# Point mutations in a nanobody modelled against ribosomal RNA large subunit methyltransferase J

Target, the methyltransferase from Gammaproteobacteria: MLKHAVLVGLIQALQAKPTALCYVDSHAGRGRYDLRAEQAEKTGEHHGGIQRLAGVAALPPLLADYLRQVAACNADAEAVTIYPGSPLLAQSLLREQDRAILCELHPEEAAALKALFRDDPRLAVHQRDGYGALKALLPPVQRRGVVLIDPPFEAQAGEFATIESALRPALARWPSGVYAIWYPIKQDADVVPFHRWLAHEAGAARVLVAEVLLRPADTPLRLNGCGMAIVNPPWRFEQALQPALDVLARHLGDAGLGRSRLTWLAGP

Starting nanobody (VHH): QVQLVESGGGLVQPRGSLRLSCAASGFNFFLYGMSWYRQAPGKEREMVSTIGLRGRSTNYSDSVKGRFTISRDNAKNTVYLHMNSLKPEDTAVYYCNARFGGGNPWGQGTQVTVSS

The site comprised helices and loops from target Ile50 to Val80, an alanine-rich surface with the acidic Asp76 and Glu78 in one loop. Nanobody CDR1 lay over target Ala54 and Leu67, CDR2 faced the acidic loop, and CDR3 reached target Ile50, Gln51 and Val80.

No binding was measured for this work; every structure and effect was predicted. Each variant was compared with the template, the best design at that point. All mutations were in the nanobody, and numbering is sequential along each chain rather than by an antibody scheme.

## p.Leu53Thr

Leu53 in CDR2 rested against target Ala71 and Ala79. For this binder, p.Leu53Thr was predicted to hinder binding severely, and the template was kept. The variant could not be placed reliably on the target, so its contacts were unknown. Threonine, shorter and more polar, probably could not cover the small hydrophobic patch that leucine had occupied.

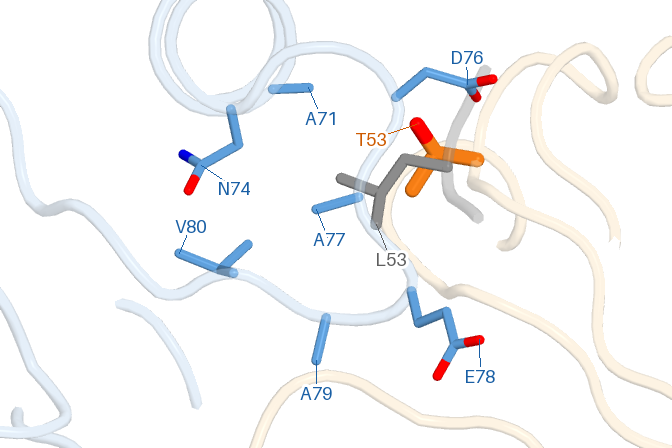
Close-up of p.Leu53Thr, with the old side chain in gray, the new one in orange and target residues, including Ala71 and Ala79, in blue. The close-ups each come from a single predicted structure, whose polar contacts are dashed; a bond that most other predictions lack is treated as absent in the text.

## p.Arg54Asp

Arg54 in CDR2 lay against target Ala72 and Ala75. Upon p.Arg54Asp, the complex was predicted to form about as readily, and the mutation was not retained. Aspartate still touched target Ala75 but brought a negative charge close to target Asp76. Nanobody Leu31 gained contact with target Ala71, while nanobody Arg56 left target Ala75. Tolerance of a charge reversal suggested that the arginine contributed little.

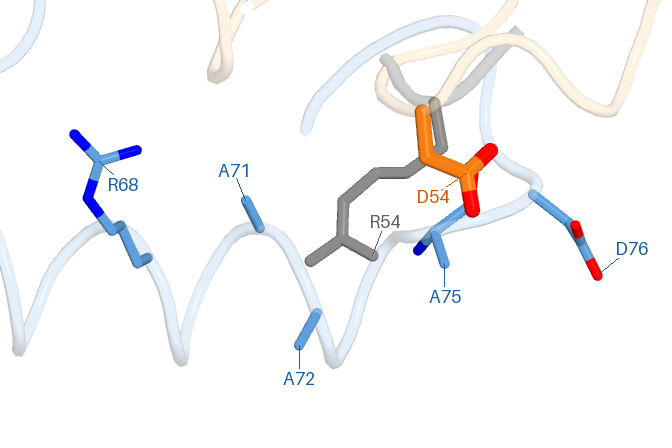
The p.Arg54Asp mutation beside target Ala72, Ala75 and Asp76.

## p.Phe30His

Phe30 in CDR1 covered the helical target residues Leu67, Arg68 and Ala71. With p.Phe30His applied, predicted binding was reduced, and the template stood. Histidine only grazed those residues, and nanobody Arg54 lost target Ala72, although nanobody Leu31 reached target Ala71. The smaller, more polar ring was probably a poorer match for the aliphatic face of this helix.

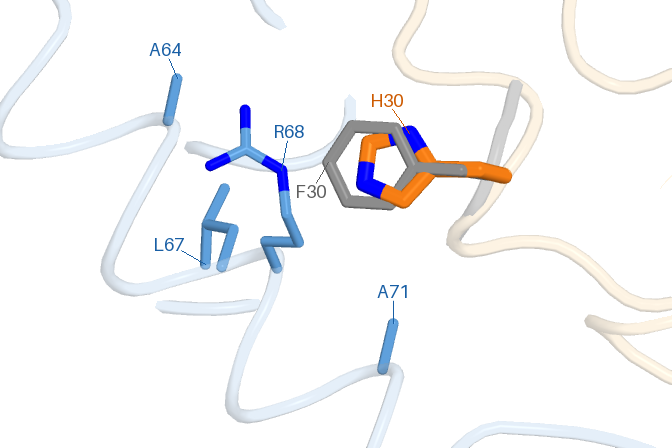
The p.Phe30His mutation with target Ala64, Leu67, Arg68 and Ala71.

## p.Asn59Arg

Asn59 in CDR2 scarcely reached target Glu78. Following p.Asn59Arg, the target was expected to be bound better than by the template, and this variant became the new template. Arg59 formed a salt bridge with target Glu78. Nanobody Thr50 exchanged its hydrogen bond to that glutamate for a packing contact, and nanobody Leu31 gained target Ala71. The benefit plausibly came from a side chain with both the length and the charge to pair with the carboxylate.

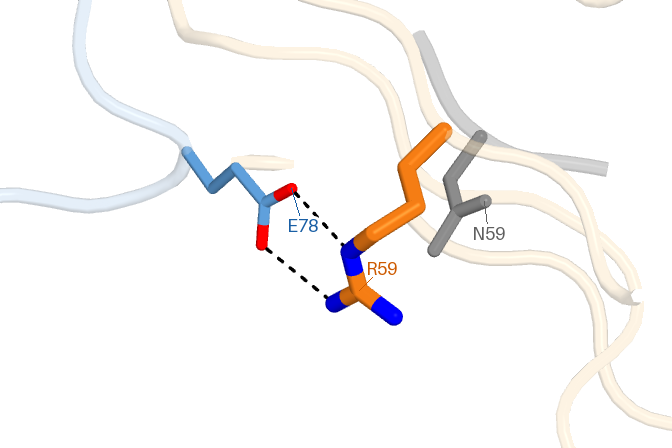
The p.Asn59Arg mutation and target Glu78.

## p.Gly101Leu

Gly101 in CDR3 made only glancing contact with target Gln51. For this binder, p.Gly101Leu was computed to be roughly binding-neutral and was not carried forward. Leucine reached target Leu35 and His47, outside the main site. These peripheral contacts may have been worth too little to matter, or were offset by the loss of glycine's flexibility.

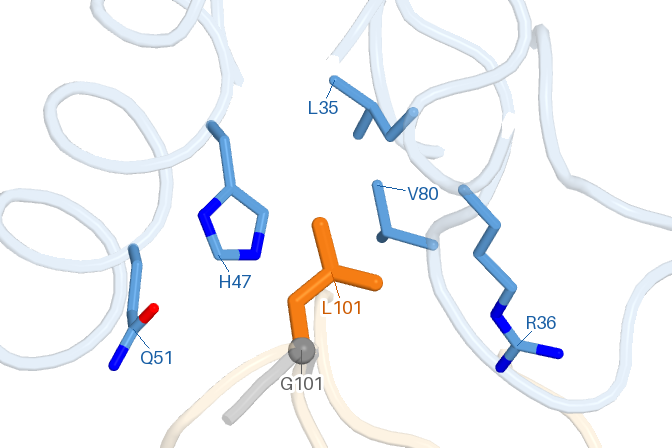
The p.Gly101Leu mutation near target Leu35, His47 and Gln51.

## p.Phe27Trp

Phe27 in CDR1 lay over target Gly55. Upon p.Phe27Trp, the complex was predicted to form less readily, so phenylalanine stayed. Tryptophan merely brushed target Ala54 and Gly55. Nanobody Leu31 lost target Ala71, while nanobody Phe100 gained target His47. A glycine exposes backbone on which a flat ring can rest, and the bulkier indole apparently sat there less well.

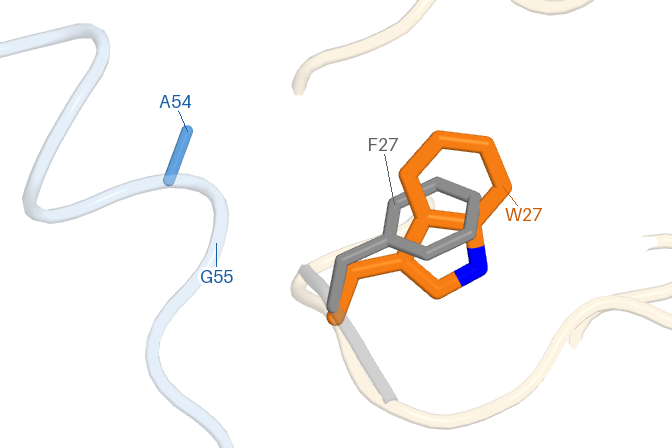
The p.Phe27Trp mutation with target Ala54 and Gly55.

## p.Gly103Gln

Gly103 in CDR3 was in marginal contact with target Gln51. With p.Gly103Gln applied, modelled binding was essentially maintained, and the template was unchanged. Glutamine engaged target Gln51 just as faintly, suggesting that its amide found no useful partner at this edge of the interface.

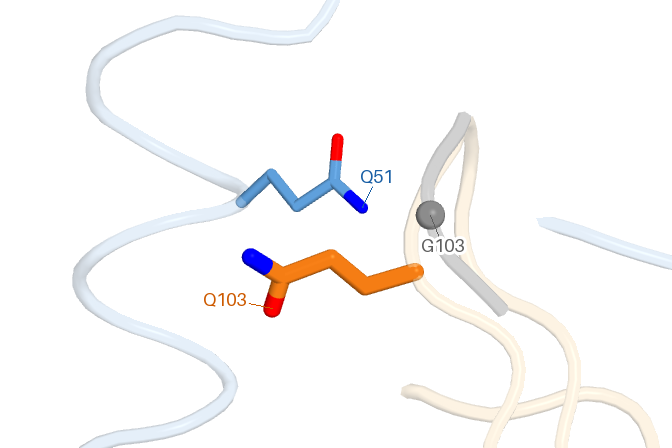
The p.Gly103Gln mutation and target Gln51.

## p.Gly33Ser

Gly33 in CDR1 lightly touched target Glu78. Following p.Gly33Ser, the target was expected to be bound worse than by the template, and the variant was set aside. Serine made a hydrogen bond to the backbone of target Glu78, but nanobody Phe27, Leu31 and Thr50 lost their packing against target Gly55, Ala71 and Glu78, respectively. Making room for even a small side chain may have shifted the interface, costing more than the new bond returned.

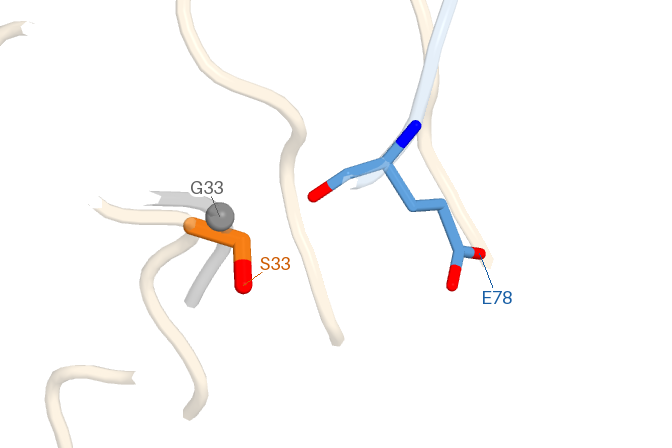
The p.Gly33Ser mutation beside target Glu78.

## p.Arg54Gly

In the current template, Arg54 of CDR2 leaned on target Ala75. For this binder, p.Arg54Gly was predicted to help binding, and the template became p.Arg54Gly + p.Asn59Arg. Gly54 formed a backbone-to-backbone hydrogen bond with target Ala75. Nanobody Leu53 gained target Asn74, and nanobody Ser57 settled against target Asp76 and hydrogen-bonded to its backbone. Since aspartate at this position had been neutral, removing the positive charge was an unlikely explanation by itself. Glycine's small size and conformational freedom more probably let CDR2 fit closely against the target loop.

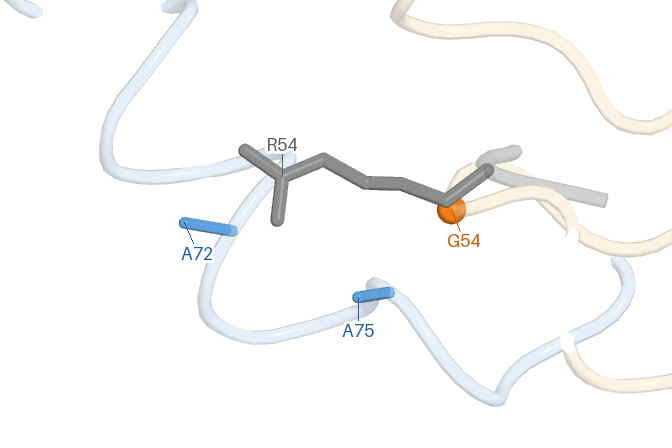
The p.Arg54Gly mutation with target Ala72 and Ala75.

## p.Tyr32Phe

Tyr32 in CDR1 contacted target Ala54. Upon p.Tyr32Phe, the modelled complex formed about as readily, and tyrosine was kept. Phenylalanine preserved the contact, implying that the hydroxyl was dispensable. Target Glu78 also gained a main-chain hydrogen bond with nanobody Gly33 and packing from nanobody Leu53, without evident benefit.

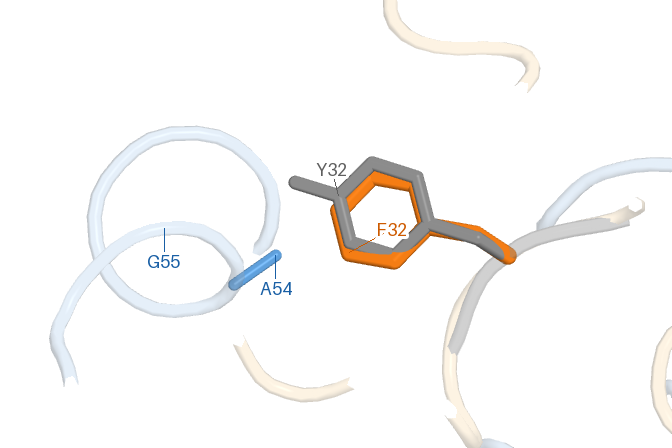
The p.Tyr32Phe mutation near target Ala54 and Gly55.

## p.Gly101Leu, revisited

Gly101 of CDR3 now had no persistent contact with the target. With p.Gly101Leu applied, predicted binding was again maintained, and the template stood. Leucine touched target His47, and nanobody Arg99 formed a salt bridge with target Glu78. As before, hydrophobic bulk at this rim position seemed to offer no net gain.

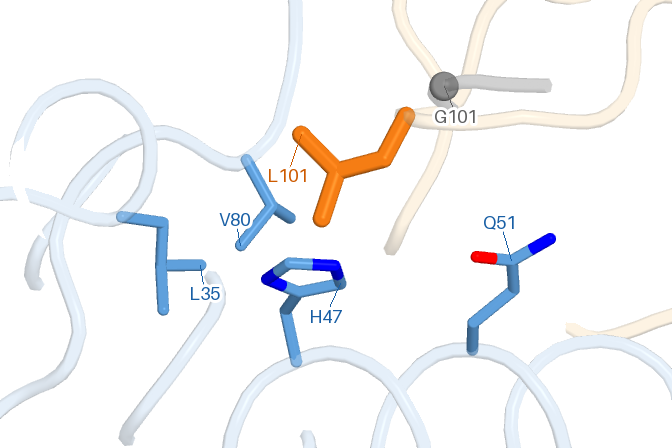
The p.Gly101Leu mutation with target Leu35, His47, Gln51 and Val80.

## p.Phe27Tyr

Phe27 of CDR1 still rested on target Gly55. Following p.Phe27Tyr, the target was expected to be bound less well than by the template, which was retained. Tyrosine only skimmed target Ala54 and Gly55, and a salt bridge gained between nanobody Arg99 and target Glu78 did not compensate. As with tryptophan, a larger and more polar aromatic side chain appeared to unsettle the contact.

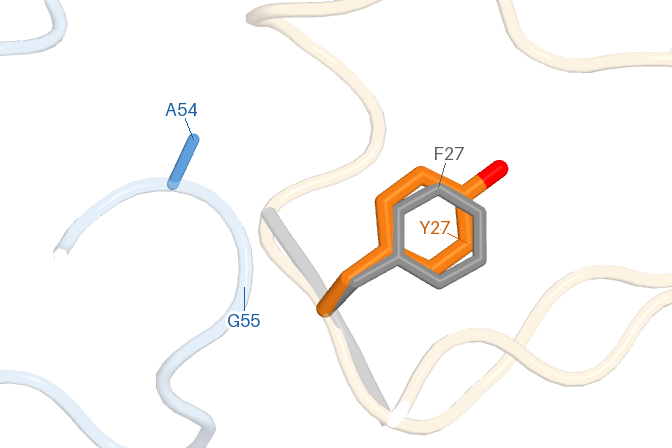
The p.Phe27Tyr mutation beside target Ala54 and Gly55.

## p.Leu53Phe

Leu53 of CDR2 now sat among target Ala71, Asn74 and Ala79 and shared a main-chain hydrogen bond with target Ala77. For this binder, p.Leu53Phe was predicted to hinder binding greatly and was not adopted. Phenylalanine kept all these interactions and added target Glu78 and Val80, so the contacts did not explain the loss. Together with the threonine variant, the result suggested a need for leucine's particular size and shape.

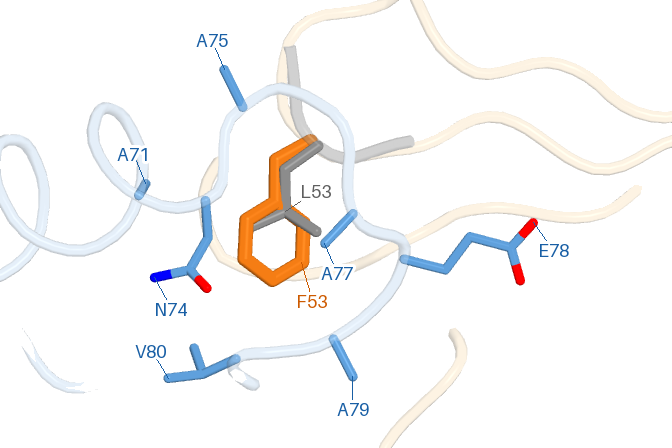
The p.Leu53Phe mutation among target Ala71, Asn74, Ala77, Glu78, Ala79 and Val80.

## p.Phe100Ile

Phe100 in CDR3 nestled against target Ile50, Gln51, Ala54 and Val80. Upon p.Phe100Ile, the complex was predicted to form less readily, and the template was kept. Isoleucine held no lasting contact with the target, although nanobody Gly33 and Leu53 picked up interactions with target Glu78. Hydrophobicity alone seemed insufficient, as the shorter, branched side chain probably lacked the ring's reach.

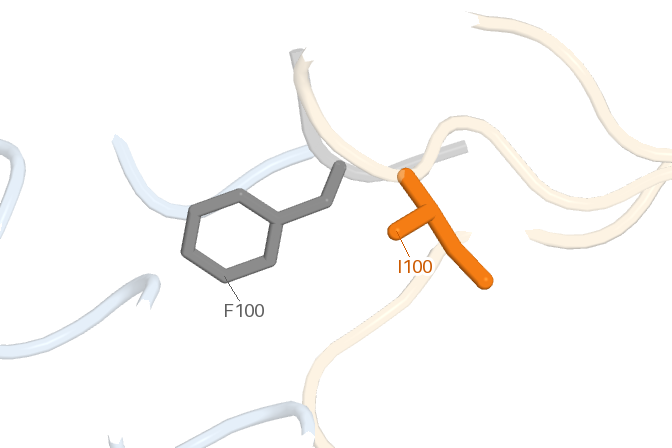
The p.Phe100Ile mutation, with the old binder superposed on the new pose and no target residue near enough to be drawn.

## Resulting design

The best design was p.Arg54Gly + p.Asn59Arg. It had a confidently modelled interface and was predicted to bind far better than the starting nanobody.

Final sequence: QVQLVESGGGLVQPRGSLRLSCAASGFNFFLYGMSWYRQAPGKEREMVSTIGLGGRSTRYSDSVKGRFTISRDNAKNTVYLHMNSLKPEDTAVYYCNARFGGGNPWGQGTQVTVSS

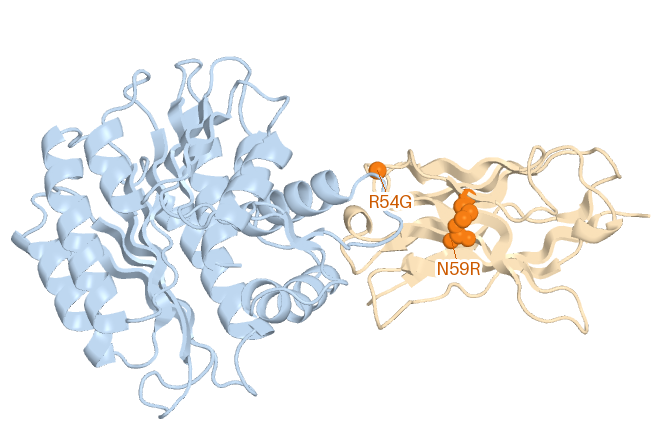
The whole final complex, with the target in pale blue, the nanobody in pale orange and the side chains that differ from the start as orange spheres.

## What the target favored

The predictions favored closely fitted hydrophobic side chains on this alanine-rich surface. In the nanobody, these were Phe27 over target Gly55, Phe30 and Leu31 around target Leu67 and Ala71, Phe100 between target Ile50 and Val80, and Leu53, the most sensitive position tested, against target Ala71 and Ala79. Either tyrosine or phenylalanine served at nanobody position 32. Nanobody Asn28 hydrogen-bonded to the target backbone around Ala54 but was never varied.

At the acidic loop, the predictions favored a long cationic side chain at nanobody position 59 to pair with target Glu78, and glycine at position 54 for backbone contact with target Ala75.

They disfavored larger aromatics at nanobody position 27, histidine at 30, serine in place of Gly33, threonine or phenylalanine at 53, and isoleucine at 100. The side chains tried at 101 and 103 brought no advantage. Overall, preserving the fit of the central residues appeared to matter more than adding contacts.